# Nanobody variants against hydroxymethylglutaryl-CoA reductase

The target is hydroxymethylglutaryl-CoA reductase from Candidatus Bathyarchaeota archaeon.

Target sequence: MASYYLPYVKGSMENVDLDEDGVKETLVLKFQNRVGSGTASVDLKVFVDGVDYTEKSSIKIADGEPKPLKPNMYVTSYYGDEIAILINHGGEVKPGKHKVTLKISVNWETYETTIEDEVK

Starting nanobody (VHH), numbered sequentially along the chain: EVQLVESGGGLVQPGGSLRLSCAASGFTNSIIIVGWFRQAPGQEREFVALIQLPGGNTDYEDSAKGRFTISRDNAKNTVYLQMNSLKPEDTGVYFCAAKVLIDDTDTVEDYWGQGTQVTVSS

This is the structural model for those sequences.
């Protein structure tokens, strides 16, 4: 369900150095909103290779500021928006193949998806 | 604070209809989504339907599509669930729930009613 309506952007899984300290400590994944335009209450849990990174993760919608994940976030997104999940793993996630599991609740409807991709 | 009171439950034969009401009071201007859930004996509470108050968009769980309709009366701060073609599997306690926007925080709080019993039986 989630992957059908919120397609993952294949190849977007990448480590970046957001705090510019020479370590690529943040894993980024990108999705596109193909569901529709609207506002939703979102609860998101993030796992990388089975490890819970939810408390170190943020969501960025289109050109908006990244917001740390918290229960029952109120988010607005329009059809075609890029949605990014940013995971501050501090260097623990090395380049190579990884599995990211998202457990998503949107307006009380729950979805789970696992994305496997090559982290660059 | 928001308070929700359900009404309209009862005993009905298979194929029958009921209309549930969820009356909201308190800080109702901050309510952004209202939903209905049901809980059968020995089961977890499951989503049935919701309506987004800005815009009026609705969503339904699969078994409710085509049988149930969620709607609102803004003048009465009331949301309805019209349930048609009722089946024994629809039996349970029906709860109204609201998501209330918390000022200046980009978060919502969930509020729940006490529930109303729906029994579909011969």
């Amino acid at each position: 369900m989630a992957s059908y309506y919120l397609p993952y952007v294949k190849g977007s899984m990448e480590n970046v150095d957001l705090d510019e300290d020479g370590v690529k400590e943040t894993l980024v994944l990108k999705f596109q909103n193909r569901v529709g335009s609207g506002t939703a209450s979102v609860d998101l849990k993030v796992f990388v290779d089975g490890v819970d990174y939810t408390e170190k993760s943020s969501i960025k919608i289109a050109d908006g500021e990244p917001k740390p994940l918290k229960p029952n976030m109120y988010v607005t997104s329009y059809y075609g928006d890029e949605i990014a999940i940013l995971i501050n793993h501090g260097g623990e996630v090395k380049p190579g193949k990884h599995k990211v599991t998202l457990k998503i609740s949107v307006n009380w409807e729950t979805y789970e998806t696992t994305i496997e991709d090559e982290v660059k | 604070e928001v308070q929700l009171v359900e009404s309209g439950g009862g005993l009905v034969q298979p194929g029958g209809s009921l209309r549930l009401s969820c009356a909201a009071s308190g800080f109702t201007n901050s309510i952004i989504i209202v939903g209905w859930f049901r809980q059968a004996p020995g089961q977890e509470r499951e989503f049935v339907a919701l309506i987004q108050l800005p815009g009026g968009n609705t969503d339904y769980e699969d078994s409710a599509k085509g049988r149930f309709t969620i709607s609102r009366d803004n003048a009465k701060n009331t949301v309805y669930l019209q349930m048609n073609s009722l089946k024994p599997e629809d039996t349970g306690v029906y709860f109204c729930a609201a998501k209330v926007l918390i000022d200046d925080t980009d978060t919502v709080e969930d509020y729940w009613g006490q529930g109303t019993q729906v029994t579909v039986s011969s």

All structures and binding effects described here are computed, not measured.

## Contacts at target Y74, K67 and E109

The first candidate carries L101S, at a binder CDR3 leucine that rests against target Y74. Compared with the starting design, which is the initial baseline, the predicted binding outcome is a wash, and the change is not kept. Serine still meets the tyrosine, suggesting that this contact does not need a large hydrophobic side chain.

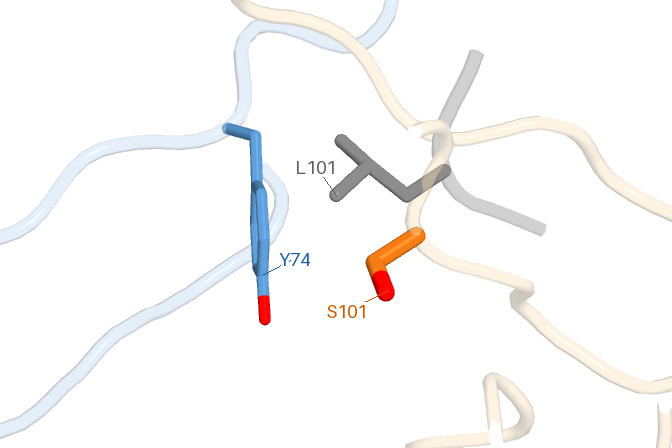
L101S beside target Y74, with the old side chain in gray, the new one in orange and the target in blue. Dashes in these pictures mark polar contacts in a single prediction; the description keeps to bonds found in a majority of the models.

G35S/D106E alters a CDR1 glycine that grazes target W108 and a CDR3 aspartate that forms a salt bridge with target K67 and pairs with the backbone of target Y74. The model says the changes greatly weaken the interface. No reliable pose emerges. Serine may crowd the tryptophan, or the longer glutamate may misplace the charge, but the effects cannot be separated.

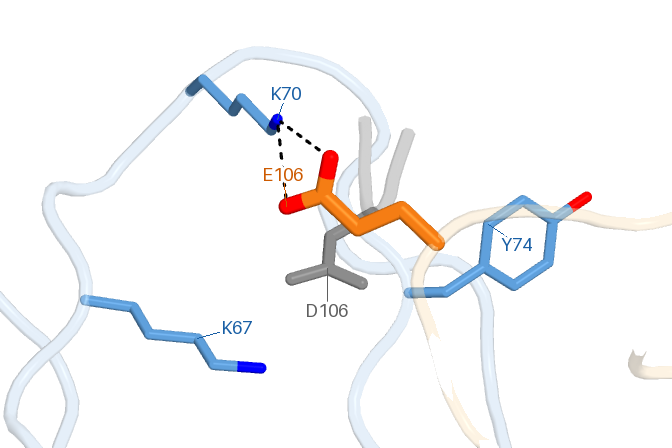
D106E with target K67, K70 and Y74.

V34I/D59E enlarges a CDR1 valine at the fringe of target W108 and a CDR2 aspartate near the similarly charged target E109. The candidate is predicted to bind on a par with the baseline, which stays in place. Isoleucine remains peripheral and glutamate keeps the like charges close, so the target probably meets much the same surface.

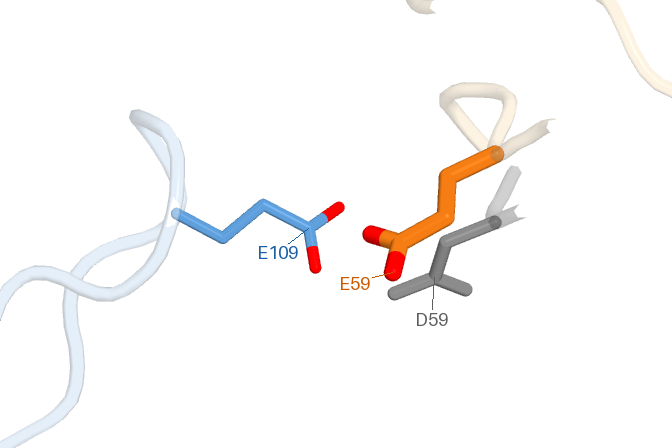
D59E with target E109.

L101R puts a long, charged side chain in place of the binder leucine lying against target Y74. Interaction with the target is expected to be unaffected, and leucine is retained. Arginine also contacts the ring. Together with the serine result, this suggests a position tolerant of both size and polarity.

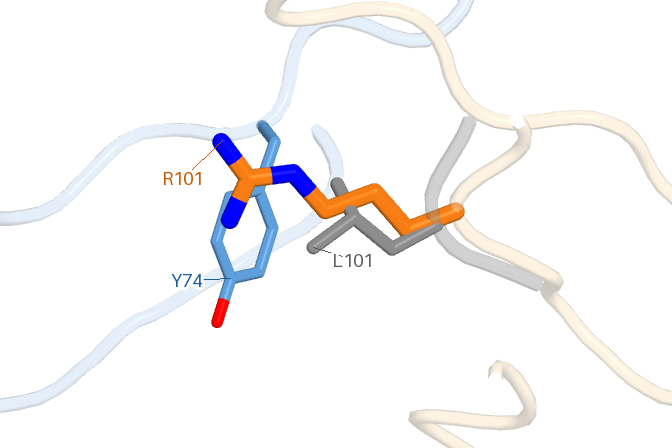
L101R beside target Y74.

## The target K70–Y74 segment and the W108 site

I33L/T107Q changes a CDR1 isoleucine packed against target N107 and W108, and a CDR3 threonine that only brushes target K70, N72 and Y74. The predicted outcome is a gain, and the pair enters the baseline. Leucine keeps the same partners, while glutamine hydrogen-bonds to the backbone of target P71 and N72. Binder L50 and D110 lose their packing against target W108. Longer reach at binder position 107 may help, although neither change is tested alone.

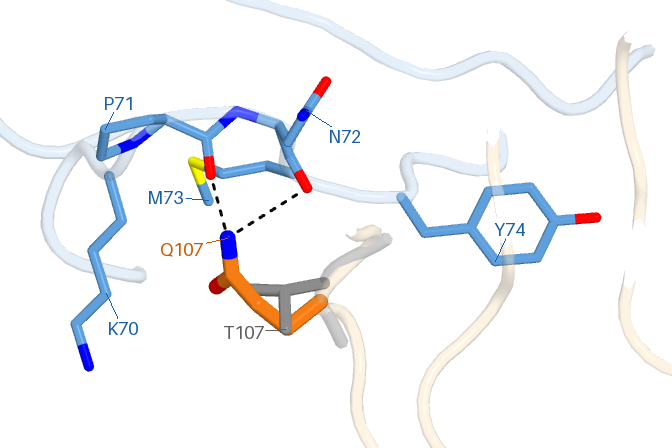
T107Q with target K70, P71, N72, M73 and Y74.

Q107L removes the binder amide that bonds to the backbone of target P71 and N72. According to the model, the interface is about as strong as before, and glutamine stays. Leucine lies against target K70 and M73 instead, so nonpolar contact may be able to stand in for hydrogen bonding here.

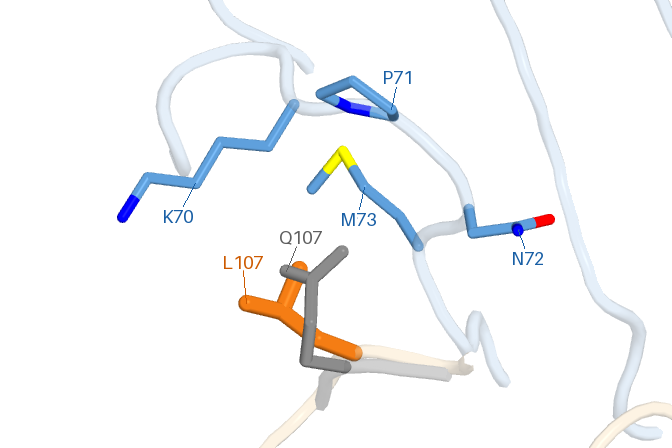
Q107L with target K70, P71, N72 and M73.

L33W replaces the CDR1 leucine that contacts target N107 and W108. In the prediction, this candidate behaves as a severely compromised binder. Its placement is too uncertain to read contacts from, but an indole is plausibly too bulky for the space beside the target's own tryptophan.

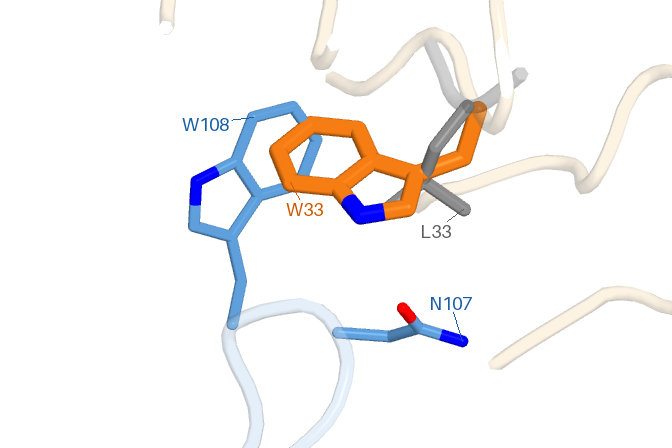
L33W laid onto the earlier design's pose, with target N107 and W108.

D59Y/V108Q changes the CDR2 aspartate next to target E109 and a CDR3 valine that sits against target N72 and Y74, pairing its backbone with that of N72. Binding is expected to be strongly disfavored, and the model settles on no dependable arrangement. A polar glutamine may suit the valine's site poorly, though the bulky tyrosine could also be responsible.

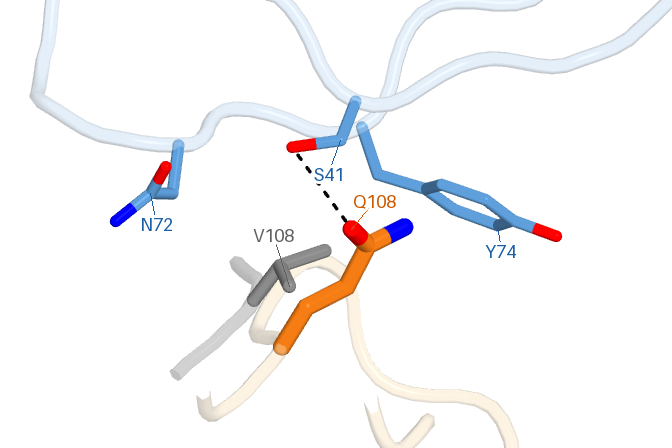
V108Q with target S41, N72 and Y74.

V108I adds a carbon to that same binder valine beside target N72 and Y74. Against the baseline, the computed outcome is a draw, so valine remains. Isoleucine keeps these neighbors and reaches target S41, but the backbone pairing with target N72 disappears. The added packing and lost hydrogen bonding may offset each other.

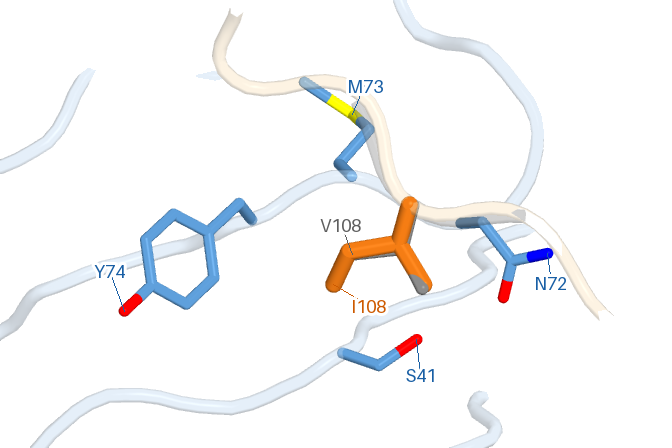
V108I with target S41, N72, M73 and Y74.

I32V shortens a CDR1 isoleucine that leans on target Y74. The model indicates a stronger interface, and the change is carried forward. Valine still touches the tyrosine, while binder Q107 gains packing against target N72 and binder D110 loses a hydrogen bond to it. The smaller residue may let the neighboring CDR3 settle differently, though the contacts give no clear explanation.

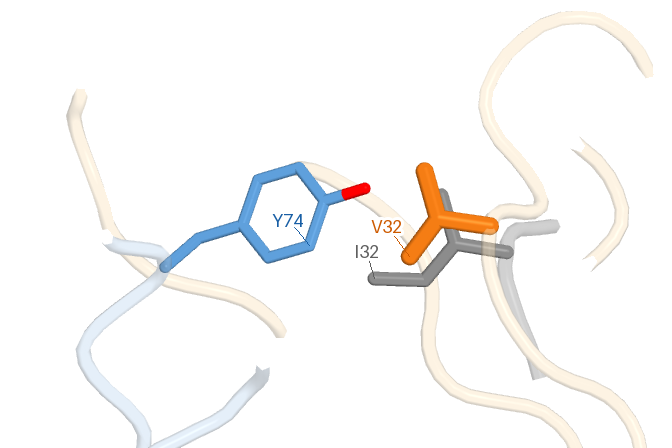
I32V beside target Y74.

## The surface around target S41, N107 and W108

K99I replaces a CDR3 lysine that hydrogen-bonds to target S41 and N72 and lies against target S41 and W108. The candidate is modelled as a much poorer binder, with no trustworthy pose. Lysine combines a long hydrocarbon stem with a hydrogen-bonding tip, and the shorter, branched isoleucine probably cannot serve both the aromatic and polar parts of this site.

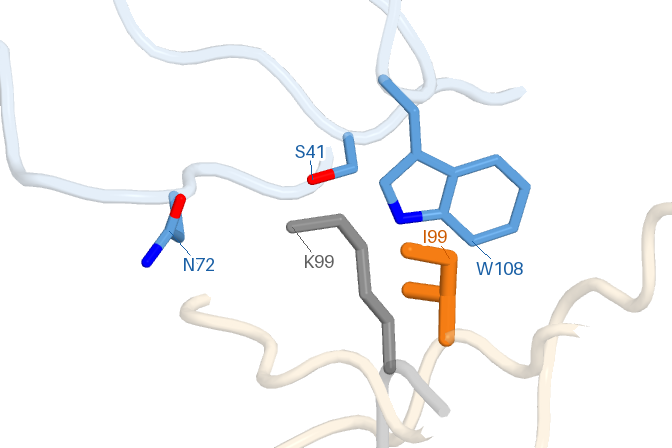
K99I with target S41, N72 and W108.

V32I/D110S reverts the CDR1 valine on target Y74 and replaces a CDR3 aspartate that hydrogen-bonds to target W108. The interaction is predicted to be heavily disfavored. Isoleucine still meets target Y74, but serine loses the tryptophan bond and only skims target N72, from which binder Q107 also withdraws its packing. Undoing the earlier gain probably accounts for some of the loss, and the missing hydrogen bond may add to it.

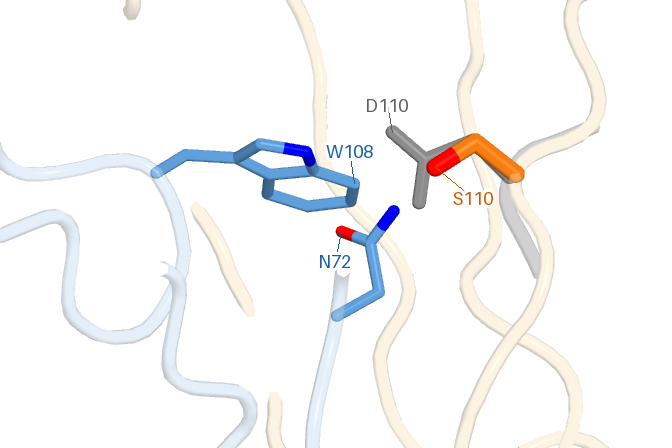
D110S with target N72 and W108.

L33I/Q52I reverts the CDR1 leucine against target N107 and W108 and replaces a CDR2 glutamine in marginal contact with target T39 and N107. The computed outcome is a gain, making this the new baseline. Binder I33 now contacts target A40 and W108, while binder I52 remains marginal. Binder L50 regains target W108, and binder K99 trades its hydrogen bonds with target S41 and N72 for bonding to the backbone of target N107. Repacking around the tryptophan may explain the gain, which cannot be assigned to either change.

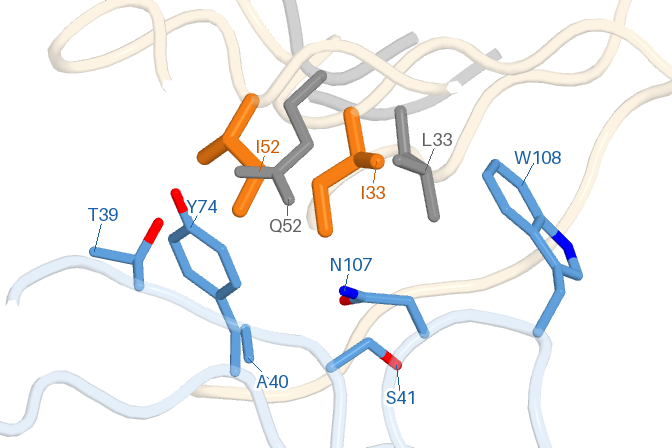
L33I/Q52I with target T39, A40, S41, Y74, N107 and W108.

G35A/K99E adds a methyl group to the CDR1 glycine bordering target W108 and reverses the charge of the binder lysine contacting target S41, N107 and W108. The model reports a far weaker interface and cannot place the binder with confidence. Glutamate cannot donate the lysine's hydrogen bond to the target backbone, which fits the K99I result, but crowding by alanine may also contribute.

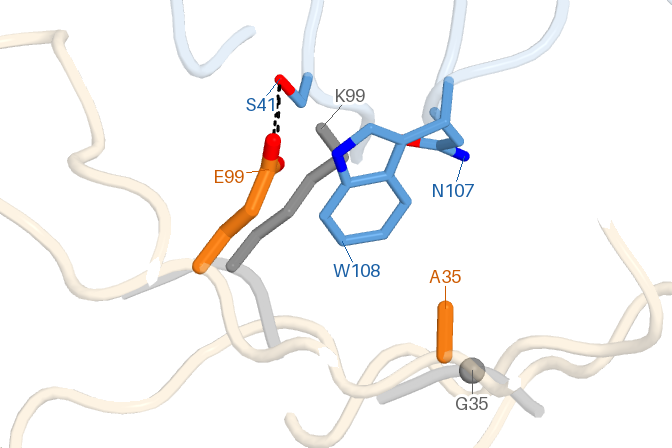
G35A/K99E with target S41, N107 and W108.

## Target E109 and the neighbors of W108

D59G removes the CDR2 carboxylate close to target E109. This candidate behaves in the model as a binder equivalent to the baseline and is not adopted. Glycine makes no persistent target contact. Since removing the charge brings no clear benefit, the repulsion is probably minor.

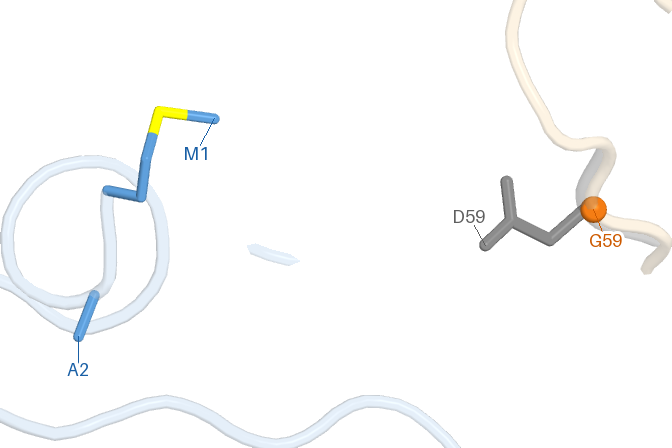
D59G with target M1 and A2.

K99L/Q107M makes two CDR3 residues nonpolar: the lysine against target S41, N107 and W108, and the glutamine that touches target K70 and N72 and bonds to the target P71 backbone. Binding is expected to be sharply disfavored. Leucine retains only target W108, and methionine keeps the packing without the hydrogen bond. Binder L50 and D110 also lose their hold on the tryptophan. Because Q107L is tolerated and K99I is not, the lysine change is the likelier cause.

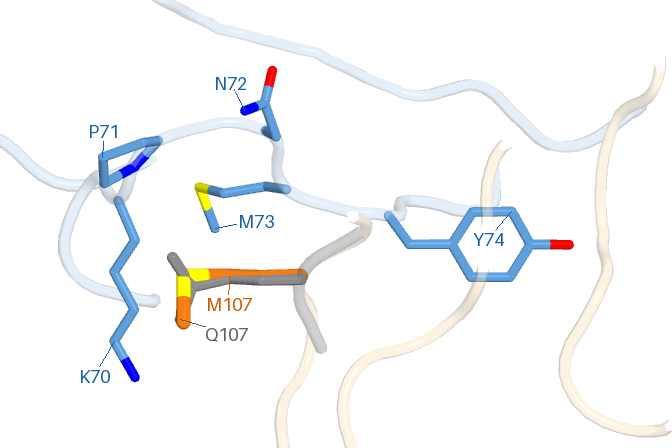
Q107M with target K70, P71, N72, M73 and Y74.

I33Y/P54M replaces the CDR1 isoleucine against target A40 and W108 and a CDR2 proline that scarcely reaches target Y74. Relative to the baseline, the predicted outcome is a large loss. Tyrosine hydrogen-bonds to target T39 and the target A40 backbone and packs widely across the site, while methionine has no stable contact. These contacts do not explain the loss. As with L33W, a large ring may fit poorly, or removing proline may alter the loop.

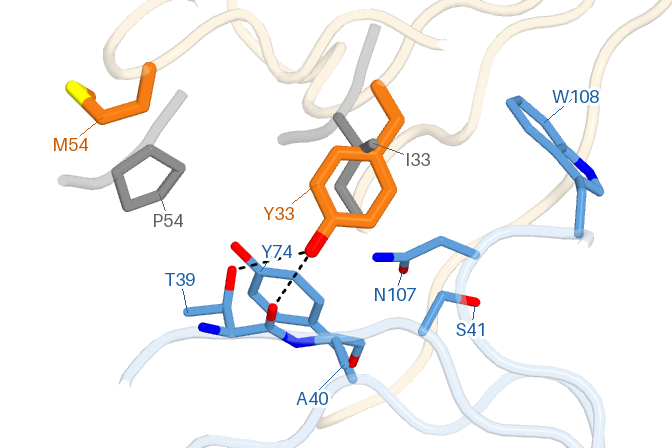
I33Y/P54M with target T39, A40, S41, Y74, N107 and W108.

## The interface as a whole

The best design is the baseline established by L33I/Q52I. It differs from the start by I32V/Q52I/T107Q, has a confidently modelled interface and is predicted to bind far better.

Final sequence: EVQLVESGGGLVQPGGSLRLSCAASGFTNSIVIVGWFRQAPGQEREFVALIILPGGNTDYEDSAKGRFTISRDNAKNTVYLQMNSLKPEDTGVYFCAAKVLIDDTDQVEDYWGQGTQVTVSS

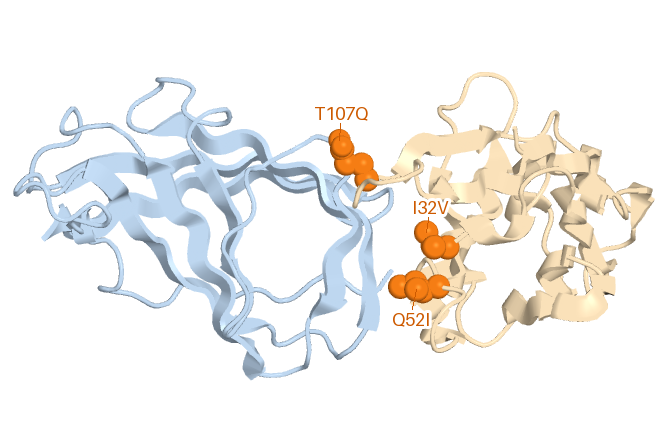
The final complex, with the target in pale blue, the binder in pale orange and side chains that differ from the start as orange spheres.

The predictions favor a binder that surrounds target W108 with I33, F37, L50, A97 and the stem of K99, and offers it a hydrogen bond from D110. They favor lysine at binder position 99, where every candidate with a replacement fares far worse, and a medium aliphatic side chain at 33.

At target Y74, the model prefers valine to isoleucine at binder position 32. Binder D106 and V108 pair with the target backbone nearby, and D106 also forms a salt bridge with target K67. Valine or isoleucine suits binder position 108, and glutamine or leucine suits 107. Binder position 101 accepts varied chemistry, and 59 does not need its charge. Isoleucine at 52 accompanies a predicted gain, but its own contribution is unresolved.

The predictions argue against nonpolar or acidic residues at binder position 99 and large aromatics at 33. On weaker evidence from paired changes, they also discourage enlarging binder G35, lengthening D106, making V108 polar or shortening D110.